# Fitting a nanobody to restriction endonuclease subunit S

A site that mixes hydrophobic and charged side chains poses a double problem: a binder must cover the oily surface closely without stranding charges away from water or a partner. Such a site was the subject here, on restriction endonuclease subunit S from the Terrabacteria group.

Target sequence: MEFSIAWEQRKVYEIADRFDNLRVPVAANLRVAGETPYYGANGIQDYVDGYTHDGEYVLVAEDGASDLKNYPVNYVNGRIWVNNHAHVLQGKNNIASNRFLSYAISLANIESVLVGGGRAKLNADVMMNLNIDLPTYKEQCRVAEYFSNLDNLITLHQREF

Starting nanobody sequence: QWQLVESGGGLVQAGGSLRLSCTASGFTFNVVLVGWYRQTAGNEREWVAFIFRNGKTIYADSVKGRFTISRDNAKNTVYLQMNSLKPEDTAVYYCATLAFDDGDLYEYWGQGTPVTVSS

This is the structural model for those sequences.
Amino acid sequence: MEFSIAWEQRKVYEIADRFDNLRVPVAANLRVAGETPYYGANGIQDYVDGYTHDGEYVLVAEDGASDLKNYPVNYVNGRIWVNNHAHVLQGKNNIASNRFLSYAISLANIESVLVGGGRAKLNADVMMNLNIDLPTYKEQCRVAEYFSNLDNLITLHQREF
Amino acid sequence: QWQLVESGGGLVQAGGSLRLSCTASGFTFNVVLVGWYRQTAGNEREWVAFIFRNGKTIYADSVKGRFTISRDNAKNTVYLQMNSLKPEDTAVYYCATLAFDDGDLYEYWGQGTPVTVSS
């Protein structure tokens, strides 16, 4: 009996789009308070008025990750504000489930591909070239449903509005 | 047909170590993860440690730094090295696999191996 049967390996760029271009950093003393979560590398830093993104996304720490072995990945659905310390991904429609993608990226060996001596950074090009074991879209949805019922199984922060 | 067989449980003094083994046979399924759960009397099973198909490992907070999960694909075996054991680690330990079988996702369970940690 084999412990695993191969899922097809796919590069992140083949299955997801990147929306980093919409990010807007705002210094804490210039932020206008509101209800929208303001995301940095490790998750929510503040709540602000307005938003940079509205939809279903996967946030992946770029620099300033606090734990390189439990690399920060956040699934979001709704209005969010994202600064320049997290990458913003969205699975291509009917190719990659965003919930599955958040689990798959969080389980990737990101520490091994980081750059920078004293401050680790995940470059966009490096992230988009990560290998993901990708089952069928239907299978992805089934795995994502299973993991959504096991809040403490993965280090992801699940946030929906 | 298919089997998950746990071994390596027993009686150990607090501060001691045990190594649990889980050997799979007869599986033709698309495995997502293999892991260890434990159950104390009168309580629900709780997860302990998982190893995913890509080799990534995760641990419950209560065992981080003391337990290590590993695998040997050549032997179809997953191990749980348990160090610095405490009386609260006393439980029946179950090996489990999450896998696709004919397009559906199933959990497959072993029979369990008891571990007793005496003070």
């Amino acid at each position: 009996m084999e412990f695993s049967i191969a899922w097809e390996q796919r590069k992140v760029y083949e299955i997801a789009d990147r929306f980093d271009n919409l990010r807007v950093p705002v210094a804490a003393n210039l932020r206008v308070a509101g209800e929208t979560p303001y995301y940095g590398a490790n998750g929510i830093q503040d709540y602000v008025d307005g938003y940079t993104h509205d939809g279903e996304y996967v946030l992946v720490a770029e620099d300033g990750a606090s734990d390189l072995k439990n690399y920060p990945v956040n699934y979001v659905n709704g209005r969010i504000w994202v600064n320049n310390h997290a990458h913003v991904l969205q699975g291509k429609n009917n190719i990659a489930s965003n919930r599955f993608l958040s689990y798959a990226i969080s389980l990737a060996n990101i520490e091994s591909v980081l750059v920078g001596g004293g401050r680790a950074k995940l470059n966009a090009d490096v992230m988009m070239n990560l290998n993901i074991d990708l089952p069928t879209y239907k299978e992805q949805c089934r795995v994502a449903e299973y993991f959504s019922n096991l809040d403490n199984l993965i280090t992801l922060h699940q946030r929906e509005f | 047909q298919w089997q998950l067989v746990e071994s390596g449980g027993g009686l150990v003094q607090a501060g001691g170590s045990l190594r649990l083994s889980c050997t799979a046979s007869g599986f033709t399924f698309n495995v997502v993860l293999v892991g260890w759960y434990r159950q104390t009397a009168g309580n629900e099973r709780e997860w302990v440690a998982f190893i995913f198909r890509n080799g990534k490992t995760i641990y419950a907070d209560s065992v981080k730094g003391r337990f290590t999960i590993s695998r040997d694909n050549a032997k179809n075996t997953v191990y749980l090295q348990m160090n610095s054991l405490k009386p609260e680690d006393t439980a029946v330990y179950y090996c489990a696999t999450l896998a696709f079988d004919d397009g559906d996702l199933y959990e497959y369970w072993g029979q369990g191996t008891p571990v007793t940690v005496s003070s």

All structures and binding effects described here were computed, not measured at the bench. Numbering runs sequentially along each chain rather than by an antibody scheme.

Initially, the binder's CDR1 lay against target M1, F3, W7 and F147. CDR2 reached target L107 and L153 and formed a salt bridge with D133, while CDR3 covered the target helix bearing E139, R142, V143 and Y146. Each trial modified the best design so far, called the parent.

## Trial 1: F29S and L33F

The F29S/L33F variant was predicted to engage the target more strongly. In CDR1, L33 had rested against target F147, whereas F33 reached both Y146 and F147 in a shifted pose. Position 29 had no steady contact before or after. Broader aromatic packing was a plausible explanation, although neither substitution was tested alone. Both were carried forward.

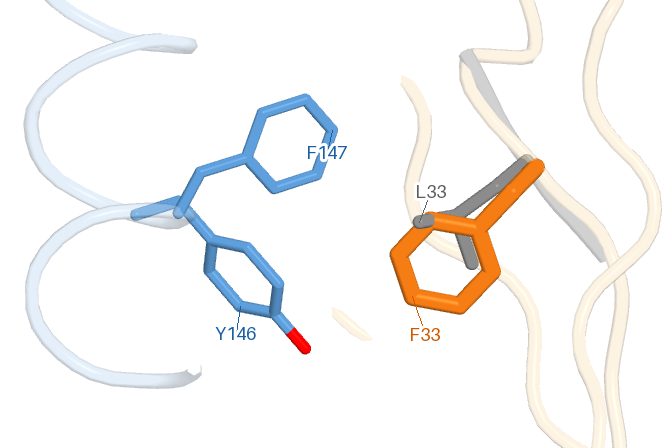
L33F beside target Y146 and F147, with the old side chain gray, the new one orange and target residues blue. Only one of the repeated predictions is pictured each time, with dashes for its possible hydrogen bonds; the discussion ignores those that don't recur across predictions.

## Trial 2: F50M and Y106E

Following F50M and Y106E, the modelled complex was less stable, and the parent was kept. At CDR2 position 50, methionine touched target L150 just as phenylalanine had, while CDR3 position 106 made no lasting contact in either form. The contacts did not explain the loss.

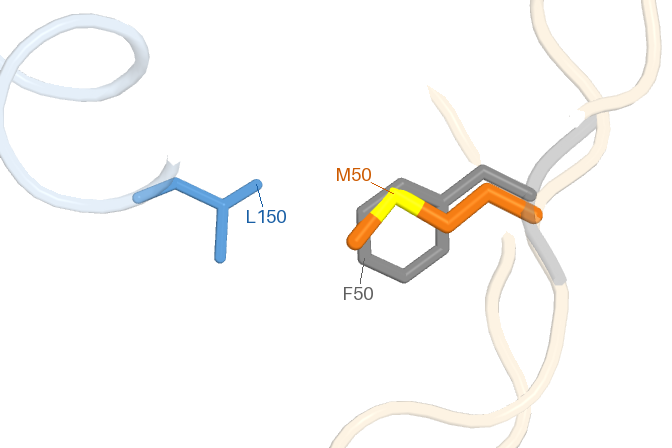
F50M beside target L150.

## Trial 3: K56V and L105F

The prediction for K56V with L105F was a large loss in affinity, so the parent stood. Binder K56, in CDR2, had hydrogen-bonded to the backbone of target K69 and leaned on L107. Binder L105, in CDR3, had lain against target R142. The variant could not be placed reliably. Valine lacks lysine's hydrogen-bonding group and phenylalanine is bulkier than leucine, so either change might have been responsible.

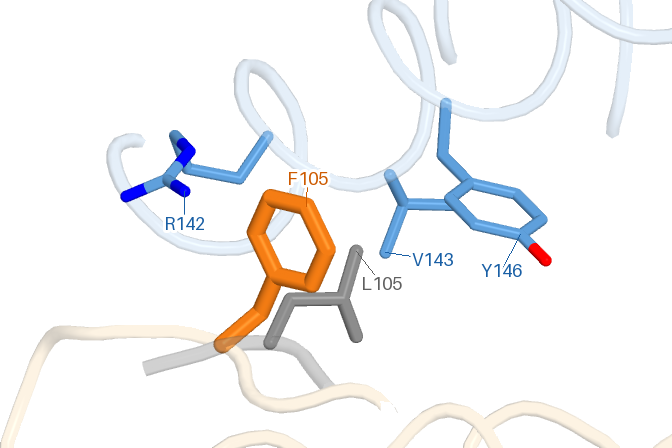
L105F with target R142, V143 and Y146.

## Trial 4: N54G

N54G in the binder was expected to lower affinity and was not kept. This CDR2 asparagine had hydrogen-bonded to the backbone of target L107, whereas glycine made no steady contact. Binder F50 and I58 gained packing against target L153, but apparently too little to repay the missing bond or the added loop flexibility.

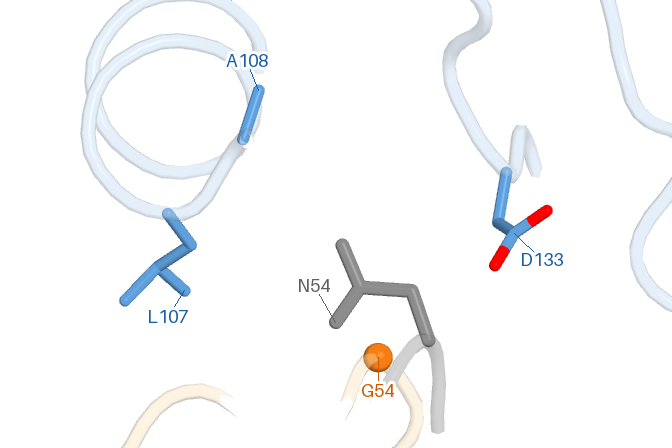
N54G with target L107, A108 and D133.

## Trial 5: L98V and Y108F

For predicted binding, L98V with Y108F was harmful, and the parent remained. In CDR3, the shorter valine still met target Y146, and position 108 had no steady contact either way. Binder V34 even gained packing on target F3, and binder N76 a hydrogen bond to the backbone of target E2. These contacts left the decline unexplained.

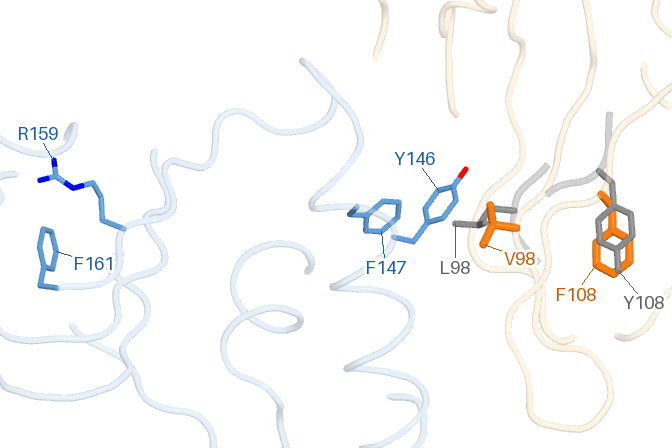
L98V and Y108F with target Y146, F147, R159 and F161.

## Trial 6: F50M and L105W

The F50M/L105W variant's computed engagement with the target faded sharply, and it was discarded. In the parent, F50 had touched target L150 and L105 had touched target R142; the variant had no dependable pose. The milder loss in trial 2, which also included F50M, cast suspicion on the bulky tryptophan without isolating it.

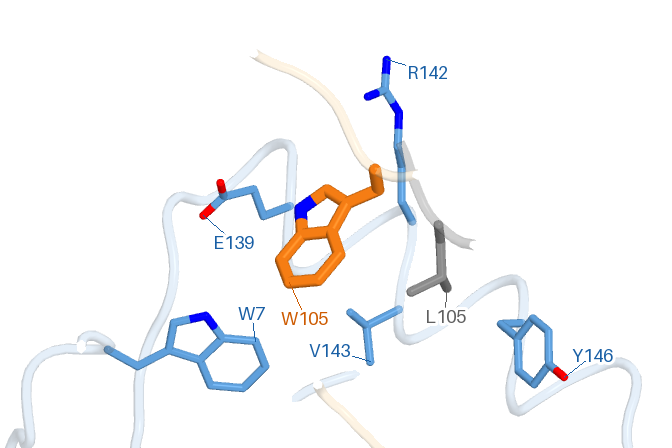
L105W with target W7, E139, R142, V143 and Y146.

## Trial 7: V31Y and L105W

Following V31Y and L105W, the complex was predicted to be far less stable, so the parent was retained. CDR1 position 31 had no steady contact before or after. Binder W105 reached beyond target R142 to W7 and V143, but the pose shifted: binder V32 lost target W7, and binder F100 lost both W7 and V143. The large ring may have displaced its neighbours from surface they already covered.

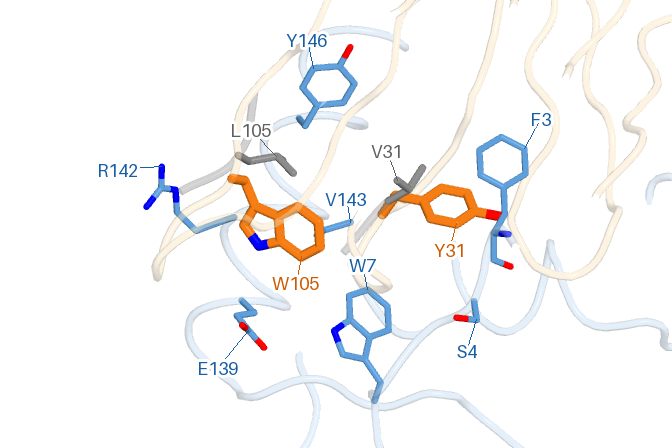
L105W and V31Y with target residues including F3, W7, R142 and V143.

## Trial 8: E107G

The forecast for E107G was a steep drop in affinity, and the parent stayed. Binder E107, in CDR3, had both packed against and hydrogen-bonded to target Y146. With glycine, no reliable arrangement emerged. A carboxylate is a good acceptor for a tyrosine hydroxyl, so this pairing probably anchored the loop, although glycine could also have loosened the backbone.

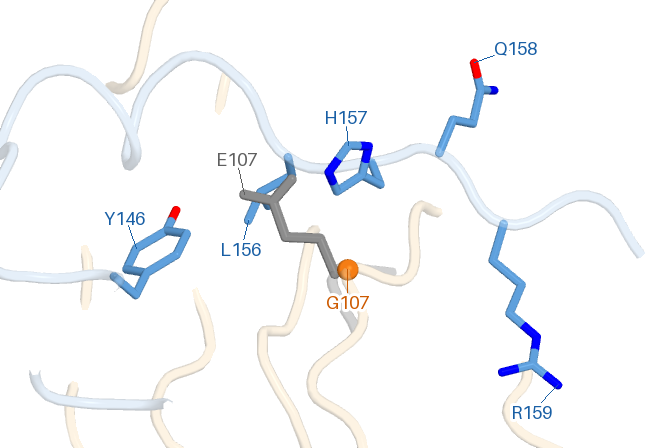
E107G with target Y146, L156, H157, Q158 and R159.

## Trial 9: N30Q and L105E

N30Q and L105E together were expected to lower affinity greatly and were dropped. Binder N30, in CDR1, had hydrogen-bonded to target S4, and binder L105 had rested on target R142. Glutamate might in principle pair with that arginine, but the variant's placement was too uncertain to show this or to apportion the loss.

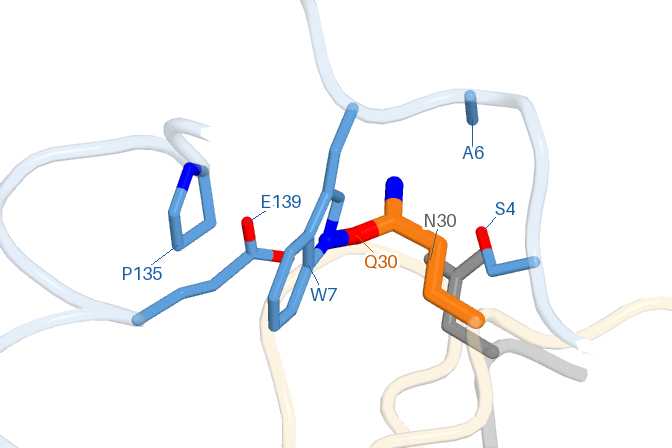
N30Q with target S4, A6, W7, P135 and E139.

## Trial 10: F50W

For modelled binding, F50W was beneficial. Phenylalanine had touched target L150 alone, while tryptophan spanned F147, L150, L153 and I154. The larger ring probably covered this hydrophobic helical surface more fully. As the pose shifted, binder V34 and N76 gained packing on target F3 and M1, respectively, and binder Y37 lost a hydrogen bond to target Y146. This variant became the parent.

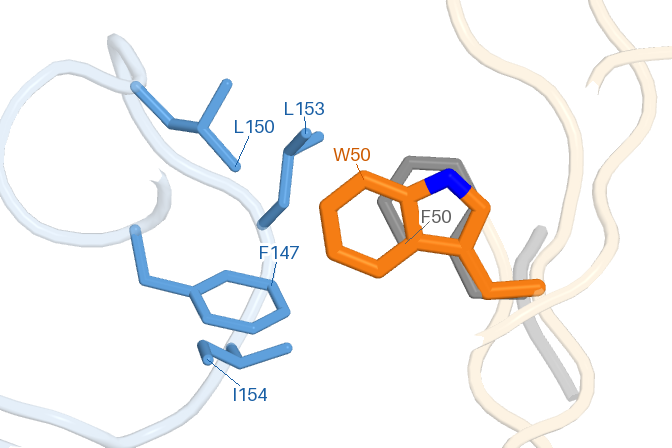
F50W with target F147, L150, L153 and I154.

## Trial 11: W50D

The W50D variant's predicted engagement weakened drastically, so tryptophan stayed. Binder W50 had covered target F147, L150, L153 and I154, whereas aspartate gave no trustworthy pose. A small, charged side chain presumably offered these residues little packing and was costly to remove from water.

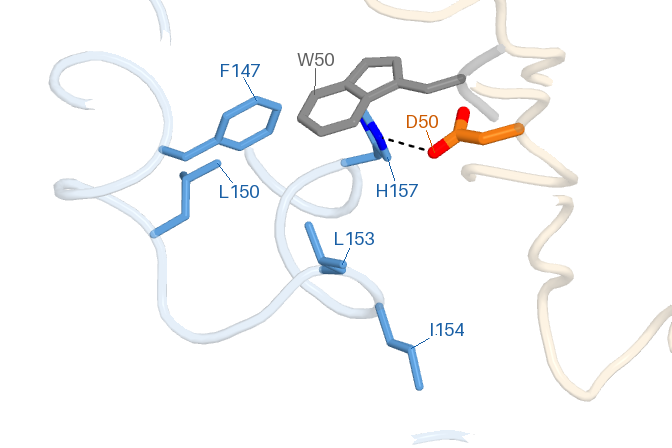
W50D with target F147, L150, L153, I154 and H157.

## Trial 12: V34Y and K56E

Following V34Y and K56E, the computed complex was about equally stable, and the parent was unchanged. In CDR1, Y34 gave up valine's contacts with target M1 and F3, and framework contacts there also lapsed as the pose moved. Binder E56 lost lysine's bond to the target K69 backbone but kept L107 and added N109. The lost contacts were either dispensable or compensated.

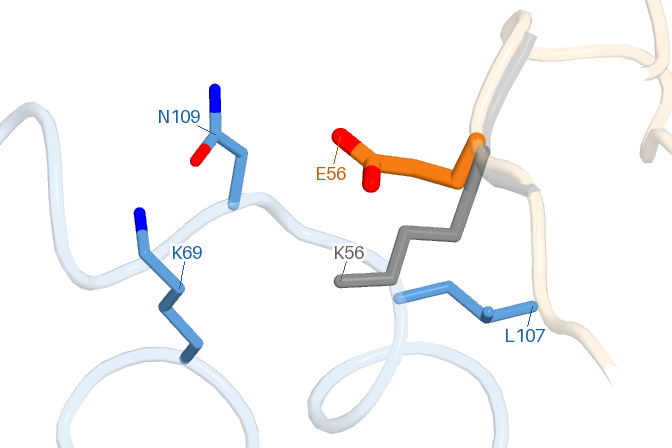
K56E with target K69, L107 and N109.

## Trial 13: V34M and N54F

The prediction for V34M with N54F was a loss in affinity, and neither was kept. Binder F54 exchanged the hydrogen bond to the target L107 backbone for packing on target W7, F100, A104 and L107. The pose shifted, binder positions 24, 34 and 76 lost contacts at the target's N-terminus, and binder W47 left target L153. The new packing apparently did not offset these losses.

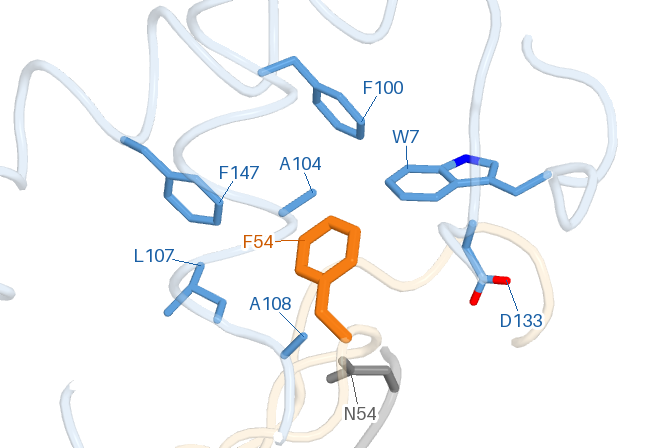
N54F with target residues including W7, F100, A104 and L107.

## Trial 14: F100L and D101N

F100L and D101N in the binder's CDR3 were expected to raise affinity, and both entered the parent. Leucine retained phenylalanine's contacts with target W7, E139 and V143 but not R142, and position 101 had no steady contact either way. Binder W47 also lost target L153, and binder W50 lost I154. The contacts thus did not explain the gain; an easier fit or the removal of a negative charge might have contributed.

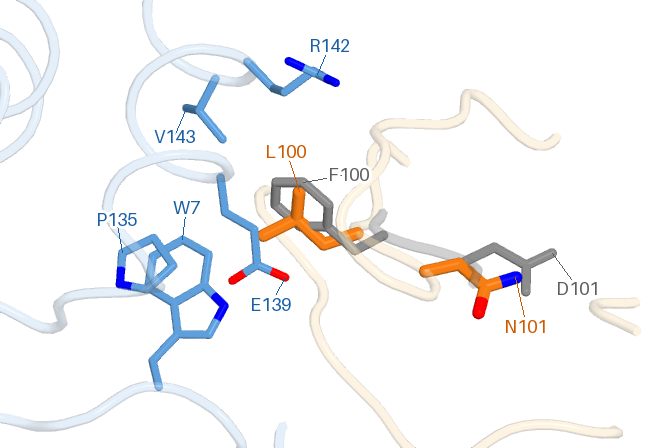
F100L and D101N with target W7, P135, E139, R142 and V143.

## Trial 15: D104G

For predicted binding, D104G was essentially inconsequential, so aspartate stayed. Its salt bridge from CDR3 to target R142 dwindled to a glancing contact, and the shifted binder lost some packing on target M1 and F3. However, the backbone of binder G103 now hydrogen-bonded to R142, and binder L100 reached target P135, which may have compensated.

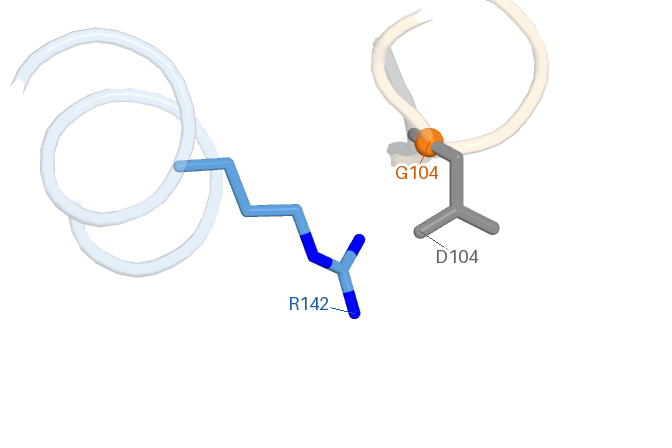
D104G beside target R142.

## Trial 16: N54K and L98W

The N54K/L98W variant's modelled engagement faded, and the parent stood. Binder K54 lost the bond to the target L107 backbone and only grazed Q9, N131 and D133. Binder W98 kept its packing on target Y146 and added a hydrogen bond. Elsewhere, binder L100 gained target P135, but binder W50, V78 and L105 lost target F147, F3 and R142, respectively. Either substitution could have unsettled the fit.

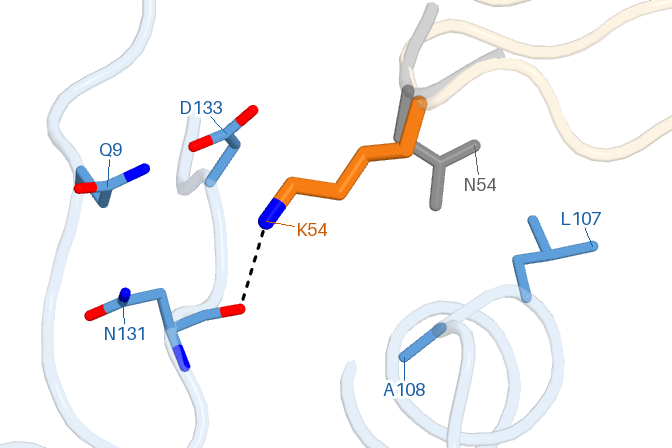
N54K with target Q9, L107, A108, N131 and D133.

## Trial 17: L98Y and G103R

Following L98Y and G103R, the predicted complex was much less stable, and both were discarded. In CDR3, L98 had rested on target Y146, while G103 had brushed target K138, E139 and R142. The variant's position was unresolved. Tyrosine may have crowded Y146, or arginine may have strained the loop or repelled the nearby positive charges.

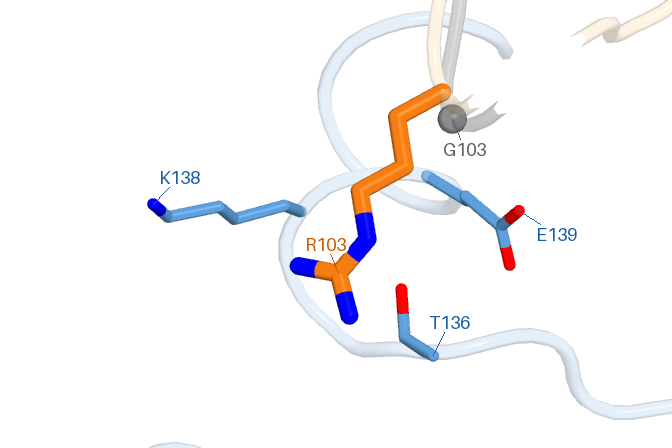
G103R with target T136, K138 and E139.

## Trial 18: W50F and L100F

The forecast for W50F with L100F was lower affinity, so the parent was kept. Binder position 50 retained target L150 but traded F147 for L153, while position 100 kept the same partners. In the shifted pose, binder Y37 hydrogen-bonded to target Y146 and binder W47 engaged target D151 and N152, but contacts with target M1 were lost. The result agreed with trial 10 on tryptophan, without separating out the effect of L100F.

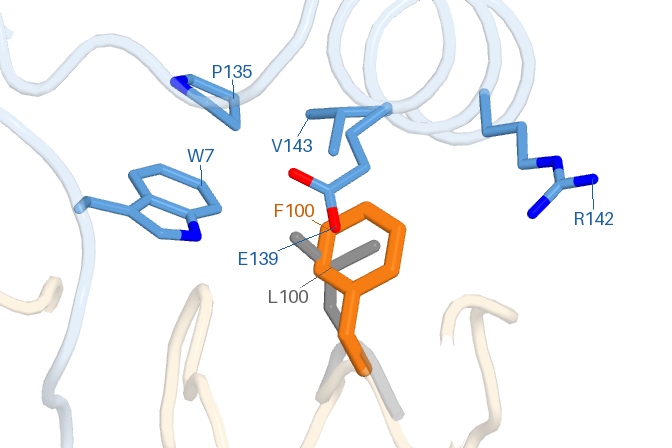
L100F with target W7, P135, E139, R142 and V143.

## F29S, L33F, F50W, F100L and D101N together

The best design was the one from trial 14, which was predicted to bind far better than the starting nanobody. Its interface was modelled with moderate confidence.

Final sequence: QWQLVESGGGLVQAGGSLRLSCTASGFTSNVVFVGWYRQTAGNEREWVAWIFRNGKTIYADSVKGRFTISRDNAKNTVYLQMNSLKPEDTAVYYCATLALNDGDLYEYWGQGTPVTVSS

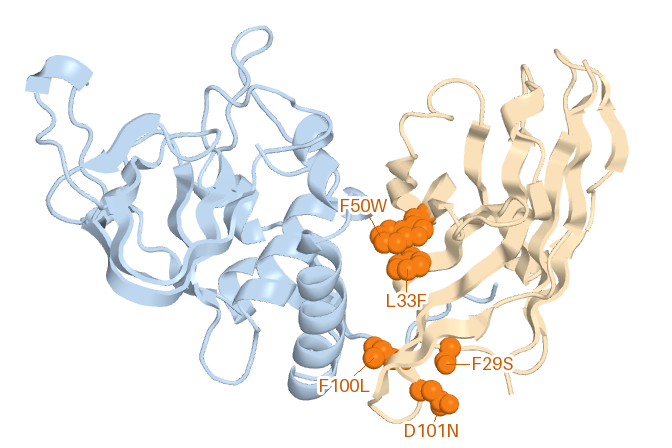
The whole final complex, with the target pale blue, the binder pale orange and side chains that differ from the start as orange spheres.

The predictions favored broad rings against the target's hydrophobic helical surface. The clearest case was tryptophan at binder position 50, over target F147 and L150. Binder F33, against target Y146 and F147, fitted the same pattern, although it arrived with F29S. Single substitutions also supported two polar anchors: binder E107 for target Y146, and binder N54 for the backbone of target L107.

In CDR3, the favored design had leucines at 98, 100 and 105, together covering target W7 and the helix from E139 to Y146, although this evidence came entirely from paired substitutions. Binder V34, K56 and D104 each tolerated a replacement in some context. Binder R53 retained its salt bridge to target D133 but was never varied.

The predictions argued against aspartate at binder position 50, glycine at 54 or 107 and, less directly, aromatic rings at 98 or 105. They favored side chains that fitted alongside the existing anchors, since added contacts at one position often came with losses at another.